Interviewer: This site on the CAT RNA binding domain-containing protein from Corynebacterium mixes exposed backbone, hydrophobic patches and charges of both signs. How does a nanobody repay the cost of stripping water from so many polar groups?

The target is: MKIVRVLNNNVVLATRDDGGEVVLTGWGLGFGKKAGQPVDKSKVKQVFVPEHGRNVDNMGSLLASLDLDYVDLATNLVDGVAGALIPHPESATVIALADHIQMSIKGRA

The starting nanobody is: QVQLVESGGGLVQPGRSLRLSCAASGYSIRGYTIAWYRQAPGKQRELVASIIEFFDDDYADSVKGRFTISRDNGKNTVYLQMNSLKPEDTAVYYCNVFGTNYWGQGTQVTVSS

Here is the predicted structure of the unmutated complex.
Amino acid sequence: MKIVRVLNNNVVLATRDDGGEVVLTGWGLGFGKKAGQPVDKSKVKQVFVPEHGRNVDNMGSLLASLDLDYVDLATNLVDGVAGALIPHPESATVIALADHIQMSIKGRA
Amino acid sequence: QVQLVESGGGLVQPGRSLRLSCAASGYSIRGYTIAWYRQAPGKQRELVASIIEFFDDDYADSVKGRFTISRDNGKNTVYLQMNSLKPEDTAVYYCNVFGTNYWGQGTQVTVSS
């Protein structure tokens, strides 16, 4: 799997060997990396697969604006509430909730 | 309340098999890197195997060809199939969601004649 673009130190856009695109997150995953380099698998925390027809660059940009702790919190909240009702929530739902939580907590200083 | 519960450990003879399960609740493991670790008495905890979607599974050299990691996202569970067990595999086995402090209590595996 190779890096297409480094979005920040913790978020990269990558291409799988079969040509599919994903967003990868992990502490330090993008640090010191450049496009075309292999992904450091040992730093990958989570793989986000874009929904069919969705723009992976938009997903990546949204994730790059988020603290990964809020993504973990949103994942927990979606699974806790949605459980048996929504067994496979979309990545877009998790990301949107994480963004809302982050904006609500961090506020405007 | 995030919980990881390991199960499937036990006392077995060398050459036998065990299948460990790591069931997660209150936290979806889909898309996350999940790892099995083990710790024998008086030793440092060591990585045994890890699984992440779209990457090859990783294994410690000491278990390659004998252990297989797998996942069932529908059951929110990760498995470790341990074949051809040896006395040196004796340890408490833990699962962990990489990049988090989420650990289980562990399951004891003892391989002895």
């Amino acid at each position: 799997m190779k890096i297409v673009r480094v979005l920040n130190n913790n978020v990269v856009l990558a291409t799988r060997d079969d040509g599919g695109e994903v967003v990868l997150t992990g502490w330090g995953l993008g640090f010191g990396k450049k496009a075309g380099q292999p992904v450091d698998k040992s730093k990958v925390k989570q793989v986000f697969v874009p929904e069919h027809g969705r723009n992976v660059d938009n997903m990546g940009s949204l994730l790059a604006s988020l603290d990964l702790d809020y993504v973990d919190l949103a994942t927990n909240l979606v699974d806790g509430v949605a459980g048996a009702l929504i067994p496979h929530p979309e990545s877009a739902t998790v990301i949107a909730l994480a963004d809302h939580i982050q904006m609500s907590i961090k506020g405007r200083a | 309340q995030v919980q990881l519960v390991e199960s499937g450990g036990g006392l077995v003879q060398p050459g036998r098999s065990l299948r460990l399960s790591c069931a997660a609740s209150g936290y979806s493991i889909r898309g996350y890197t999940i790892a099995w670790y083990r710790q024998a008495p008086g030793k440092q905890r060591e990585l045994v195997a890890s699984i992440i979607e779209f990457f090859d599974d990783d294994y410690a050299d000491s278990v390659k060809g004998r252990f297989t990691i797998s996942r069932d996202n529908g059951k929110n569970t990760v498995y470790l199939q341990m074949n051809s067990l040896k006395p040196e595999d004796t340890a408490v086995y833990y699962c962990n969601v990489f990049g988090t402090n989420y650990w289980g209590q562990g399951t004891q595996v003892t391989v002895s004649s």

Designer: We can explore that through variants, each compared with the baseline, the best design so far. All structures and binding outcomes here are computed, not measured. Numbering is sequential along each chain, and edits are always in the binder.

Interviewer: Suppose we introduce G26R in CDR1, where glycine just grazes target N76. What happens to binding?

Designer: Predicted binding increases, and G26R joins the baseline. The arginine only brushes target N76, D79 and G80, while binder V2 gains packing against N76. Attraction to the acidic D79 may help, though no salt bridge appears.

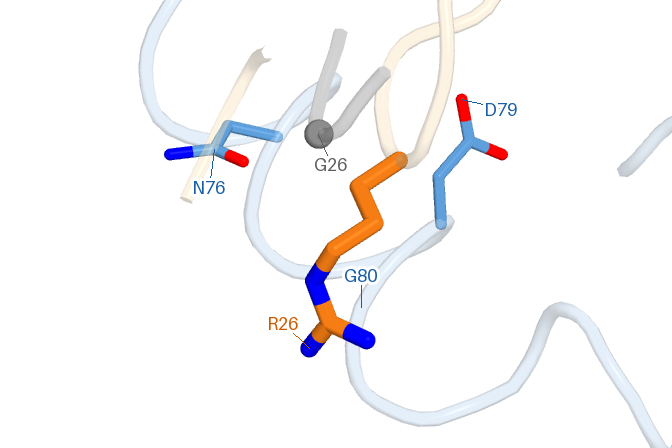
G26R, with the old residue gray, the new one orange, and target N76, D79 and G80 blue. In every panel, a dashed line is a polar contact in that particular model; the text counts only contacts that most of the models share.

Interviewer: In CDR3, T100 lightly touches target K45 and D72. Is T100K harmful or helpful?

Designer: Very harmful, the prediction says. Lysine forms a salt bridge with D72, but binder Y27 loses its hydrogen bond to that carboxylate. The new charge may displace a more useful partner.

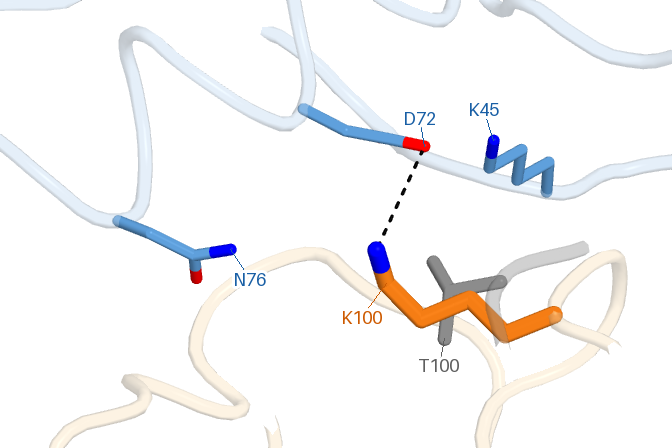
T100K beside target K45, D72 and N76.

Interviewer: CDR1's T33 hydrogen-bonds to the backbone of target V44 and pairs backbone to backbone with K45. Does T33I make a better or a worse binder?

Designer: A far worse one in the model, with no reliable bound arrangement. Isoleucine removes the hydroxyl and adds bulk, probably where the two backbones leave little room.

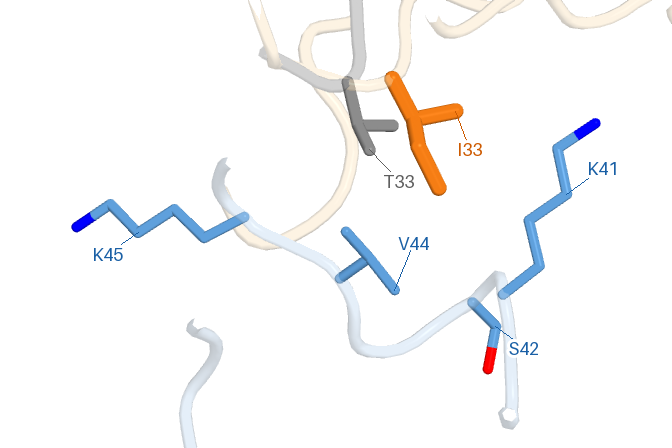
T33I with target K41, S42, V44 and K45.

Interviewer: The backbone of CDR1's S28 hydrogen-bonds to target D79. Will the S28Y variant bind worse?

Designer: No, about equally, by prediction, so serine stays. Tyrosine lies against target V78, D79, P87 and P89 and bonds to the backbones of G83 and I86. The extra contacts bring no evident benefit.

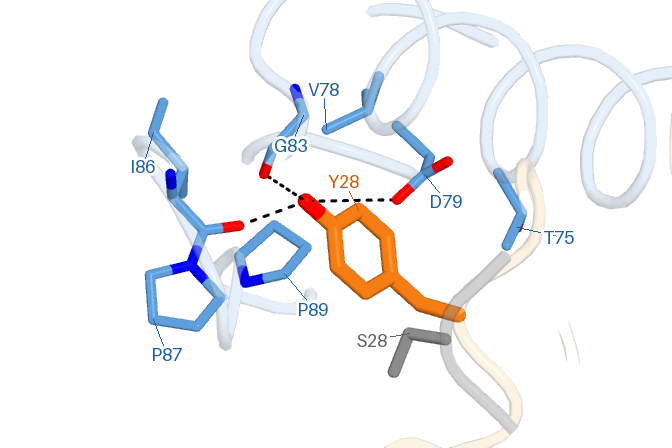
S28Y among target V78, D79, G83, I86, P87 and P89.

Interviewer: What happens with S28R, replacing the same D79-bonded serine?

Designer: Computed binding stays put, as does the baseline. Arginine keeps the backbone bond, adds a salt bridge to target D79 and bonds to P87's backbone. Dehydrating and ordering a long, charged side chain may cancel the gain.

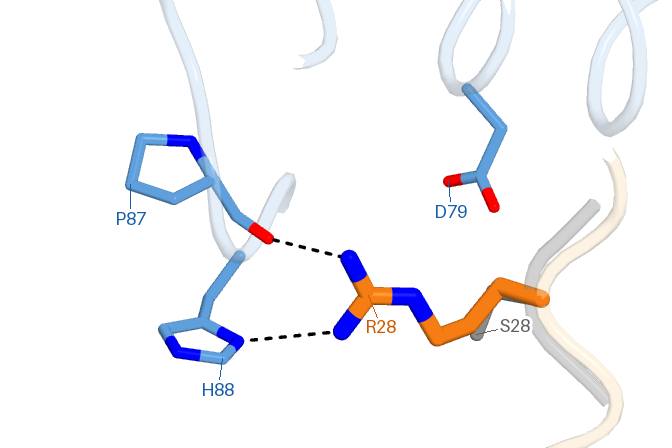
S28R near target D79, P87 and H88.

Interviewer: Back at the threonine holding target V44 and K45, is T33A harmful or helpful?

Designer: Harmful, according to the model. Alanine nestles against both residues and retains the K45 backbone pairing, but loses the bond to V44. Since a smaller side chain also suffers, the hydroxyl itself probably matters.

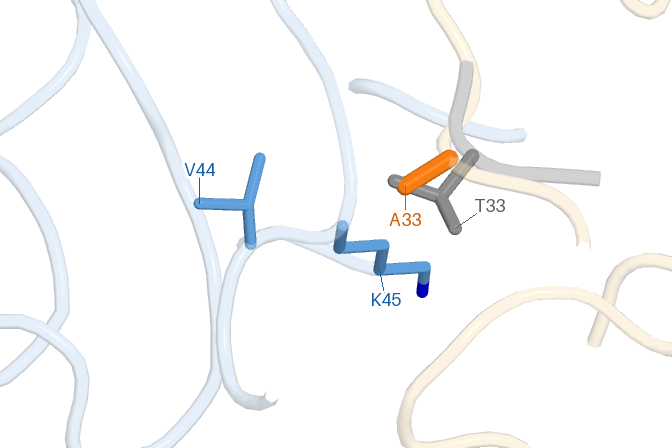
T33A beside target V44 and K45.

Interviewer: CDR1's G31 pairs its backbone with that of target V47. Does G31R give a better or a worse binder?

Designer: A better predicted binder, so the baseline becomes G26R+G31R. The pairing survives, while arginine rests against target F48 and S91 and hydrogen-bonds to S91 and the P89 backbone. Its hydrocarbon stem and polar tip seem suited to this mixed surface.

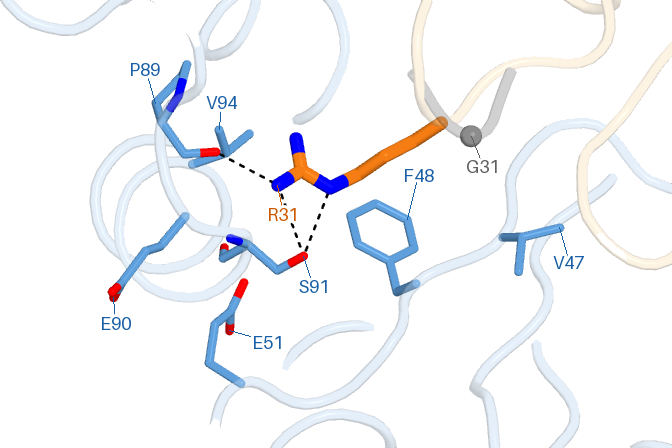
G31R with target V47, F48, P89 and S91.

Interviewer: Next door, binder Y32 contacts target K45, Q46 and D72, hydrogen-bonding to the last two. Will Y32R bind worse?

Designer: Yes, far worse, as modelled. Arginine touches target Q46 and T75 and bonds to N76, but both original hydrogen bonds disappear, as does binder Y27's bond to D72. Disrupting that polar network is a plausible cause.

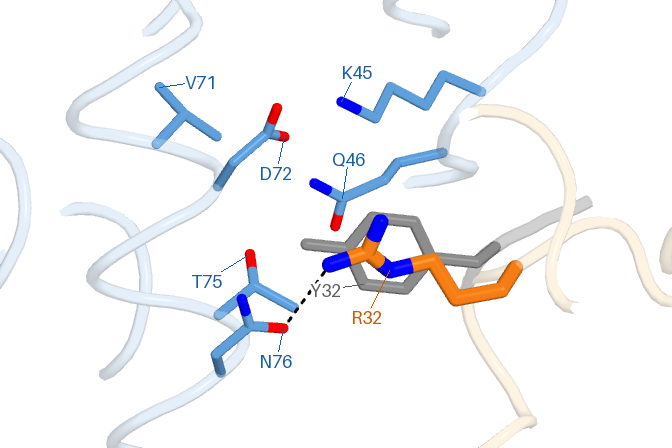
Y32R among target Q46, D72, T75 and N76.

Interviewer: Suppose S28N replaces the serine whose backbone bonds to target D79. What happens?

Designer: Predicted binding decreases sharply. Asparagine leans on D79 and bonds to target P87's backbone, but the original bond goes and binder Y27 loses its hold on target D72. Larger residues are tolerated here, so altered loop geometry seems likelier than crowding.

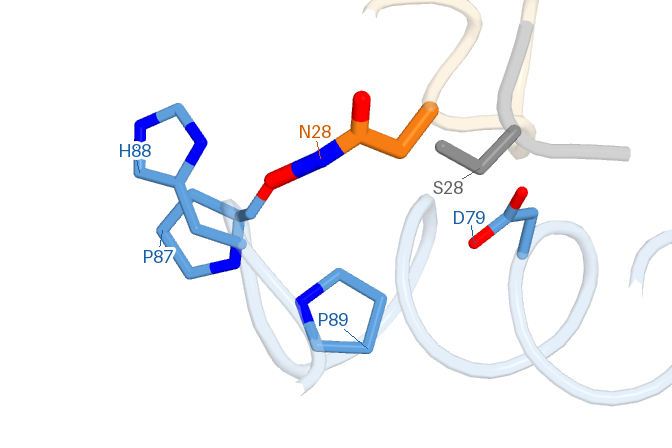
S28N near target D79, P87, H88 and P89.

Interviewer: In CDR2, E53 hardly reaches target V47. Is E53L harmful or helpful?

Designer: Neither, the prediction suggests, so glutamate remains. Leucine packs against V47 while binder I52 trades target Q46 for K41. The hydrophobic gain may be offset by packing lost elsewhere.

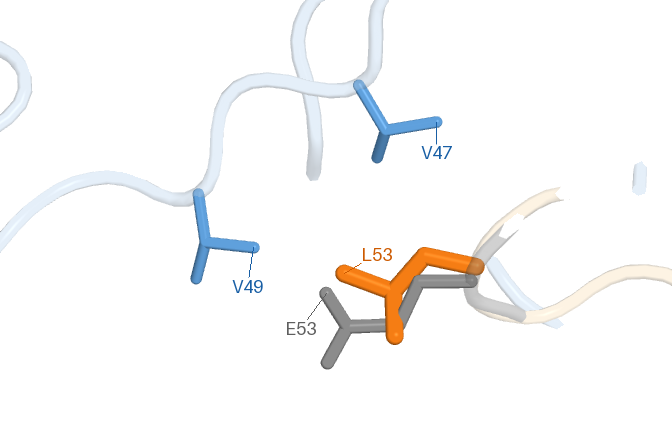
E53L beside target V47 and V49.

Interviewer: Binder R26 only skims target N76 and D79. Does R26N leave a better or a worse binder?

Designer: A much worse one, computationally. Asparagine grazes target N76 and G80, and binder V2 and Y27 lose contacts with target N76 and D72, respectively. Arginine outperforms both glycine and asparagine, perhaps through its charge; its direct contacts explain little.

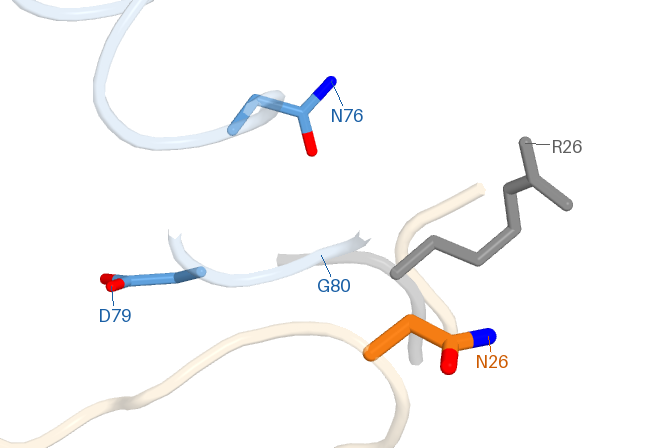
R26N with target N76, D79 and G80.

Interviewer: Will T33L, replacing the threonine bonded to target V44 and K45, bind worse?

Designer: Yes, far worse by prediction, and the model cannot place the binder convincingly. Leucine branches differently from isoleucine yet fares similarly, suggesting that this position needs both small size and a hydroxyl.

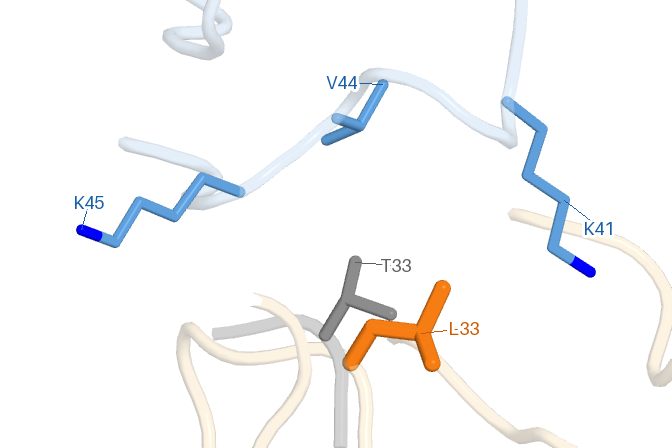
T33L near target K41, V44 and K45.

Interviewer: CDR2's F54 lies against target R16, V47 and V49. What does F54H do to binding?

Designer: Modelled binding falls steeply. Histidine still touches R16 and V49, and even hydrogen-bonds to R16, but loses V47. A smaller, polar ring is probably a poor cover for these valines.

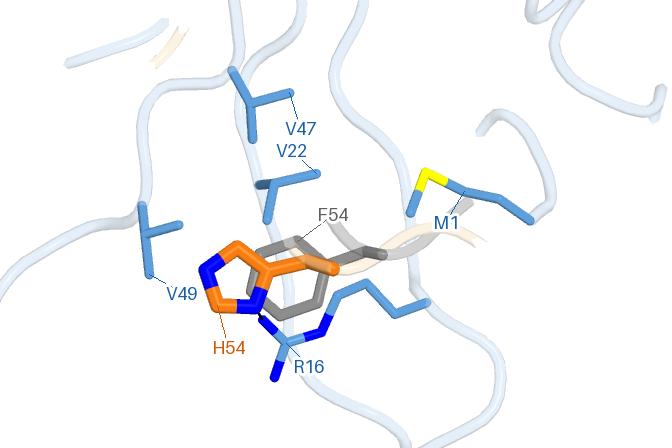
F54H among target R16, V22, V47 and V49.

Interviewer: CDR1's R30 now hydrogen-bonds to the backbone of target P89. Is R30S harmful or helpful?

Designer: Helpful, the model indicates, and R30S enters the baseline. Serine bonds to target H88 and the P87 backbone, while binder S28 and R31 gain contacts along that same target loop. A short side chain may let the loops fit more closely, outweighing bonds lost elsewhere.

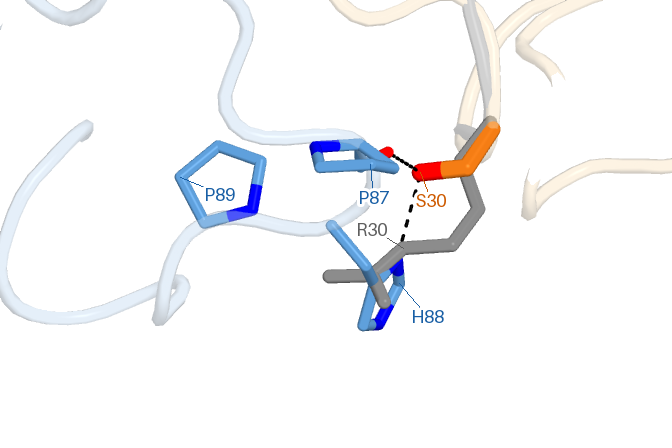
R30S beside target P87, H88 and P89.

Interviewer: Binder R31 now pairs with target V47, contacts F48, H88, P89 and S91, and forms a salt bridge with E51. Is R31V a better or a worse binder?

Designer: A far worse predicted binder, without a trustworthy bound structure. Valine lacks arginine's reach and charge, and its branching may also hinder the backbone pairing.

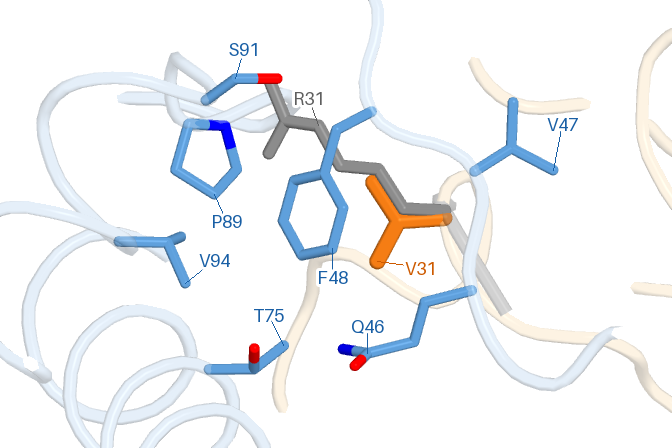
R31V with target V47, F48, P89 and S91.

Interviewer: R31G returns that arginine, with the same contacts, to glycine. Will it bind worse?

Designer: Yes, much worse in the prediction. Only its pairing with target V47 remains, and binder S30 loses target P87 and H88. This suggests that R31 also holds its neighbour in place.

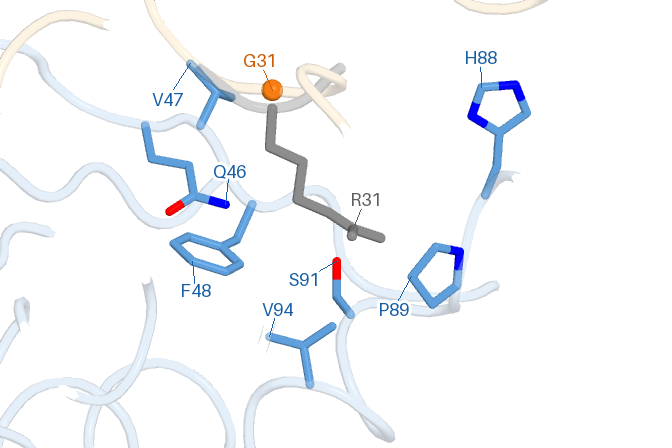
R31G among target V47, F48, H88, P89 and S91.

Interviewer: CDR3's F98 spans target K43, V44 and K45. What happens with F98V?

Designer: Expected binding drops greatly. Valine reaches only K43, and the binder shifts on the target. The broad ring probably braces this stretch, where even lysines offer hydrocarbon surface.

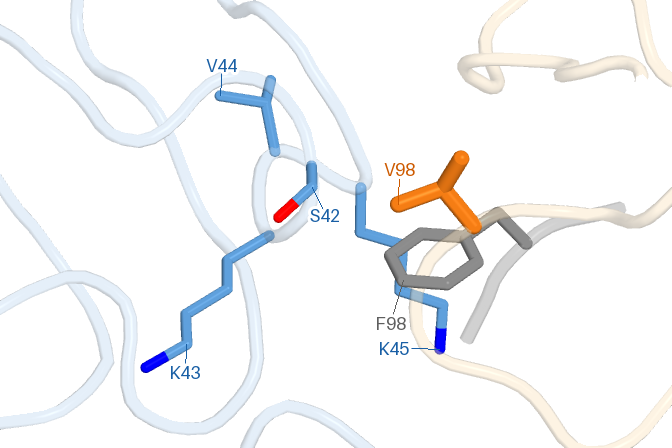
F98V beside target K43, V44 and K45.

Interviewer: Binder Y32 now rests on target K45 and Q46 and bonds to Q46 and D72. Is Y32N harmful or helpful?

Designer: Neither, as computed, so tyrosine stays. Asparagine keeps both packing and a hydrogen bond with Q46. Arginine loses that bond, so it may matter more than the ring, although those variants have different baselines.

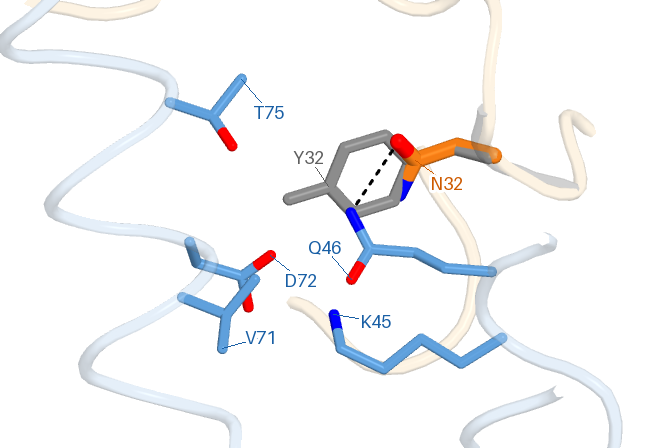
Y32N near target K45, Q46 and D72.

Interviewer: Which design comes out best overall?

Designer: G26R+R30S+G31R, predicted to bind far better than the start, with a confidently modelled interface.

Its sequence is: QVQLVESGGGLVQPGRSLRLSCAASRYSISRYTIAWYRQAPGKQRELVASIIEFFDDDYADSVKGRFTISRDNGKNTVYLQMNSLKPEDTAVYYCNVFGTNYWGQGTQVTVSS

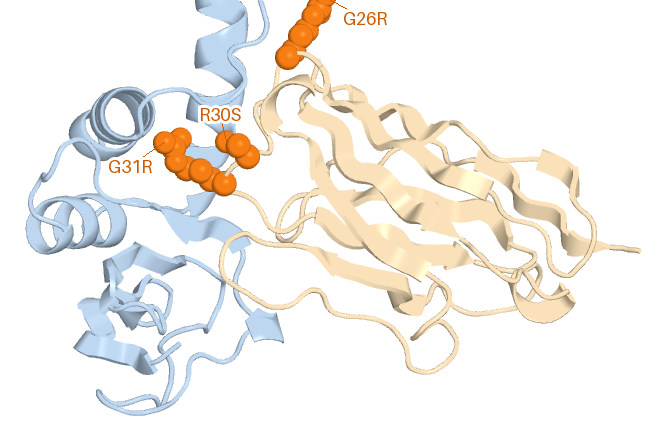
The final complex, with the target pale blue, the binder pale orange and the changed side chains as orange spheres.

Interviewer: So what does this target want from a binder?

Designer: The predictions favor a CDR1 that pairs with the backbone of target K45 and V47. That loop does best with threonine at 33, a long arginine at 31 reaching target F48, E51 and H88, a small serine at 30, and arginine at 26 near target D79. Position 32 seems to need a hydrogen bond to target Q46, and binder Y27's bond to target D72 looks worth preserving.

They also favor phenylalanine at binder 54 and 98, covering the target's valines and its K43 to K45 stretch. Binder I52 and F55 add packing, and D58 forms a salt bridge with target K41, though no variant tests them.

They argue against nonpolar replacements at 33, short residues at 31, asparagine at 26 or 28, histidine at 54, valine at 98, and positive charge at 32 or 100. Extra contacts at 28 or 53 bring no predicted gain, so judge each new contact alongside what it displaces.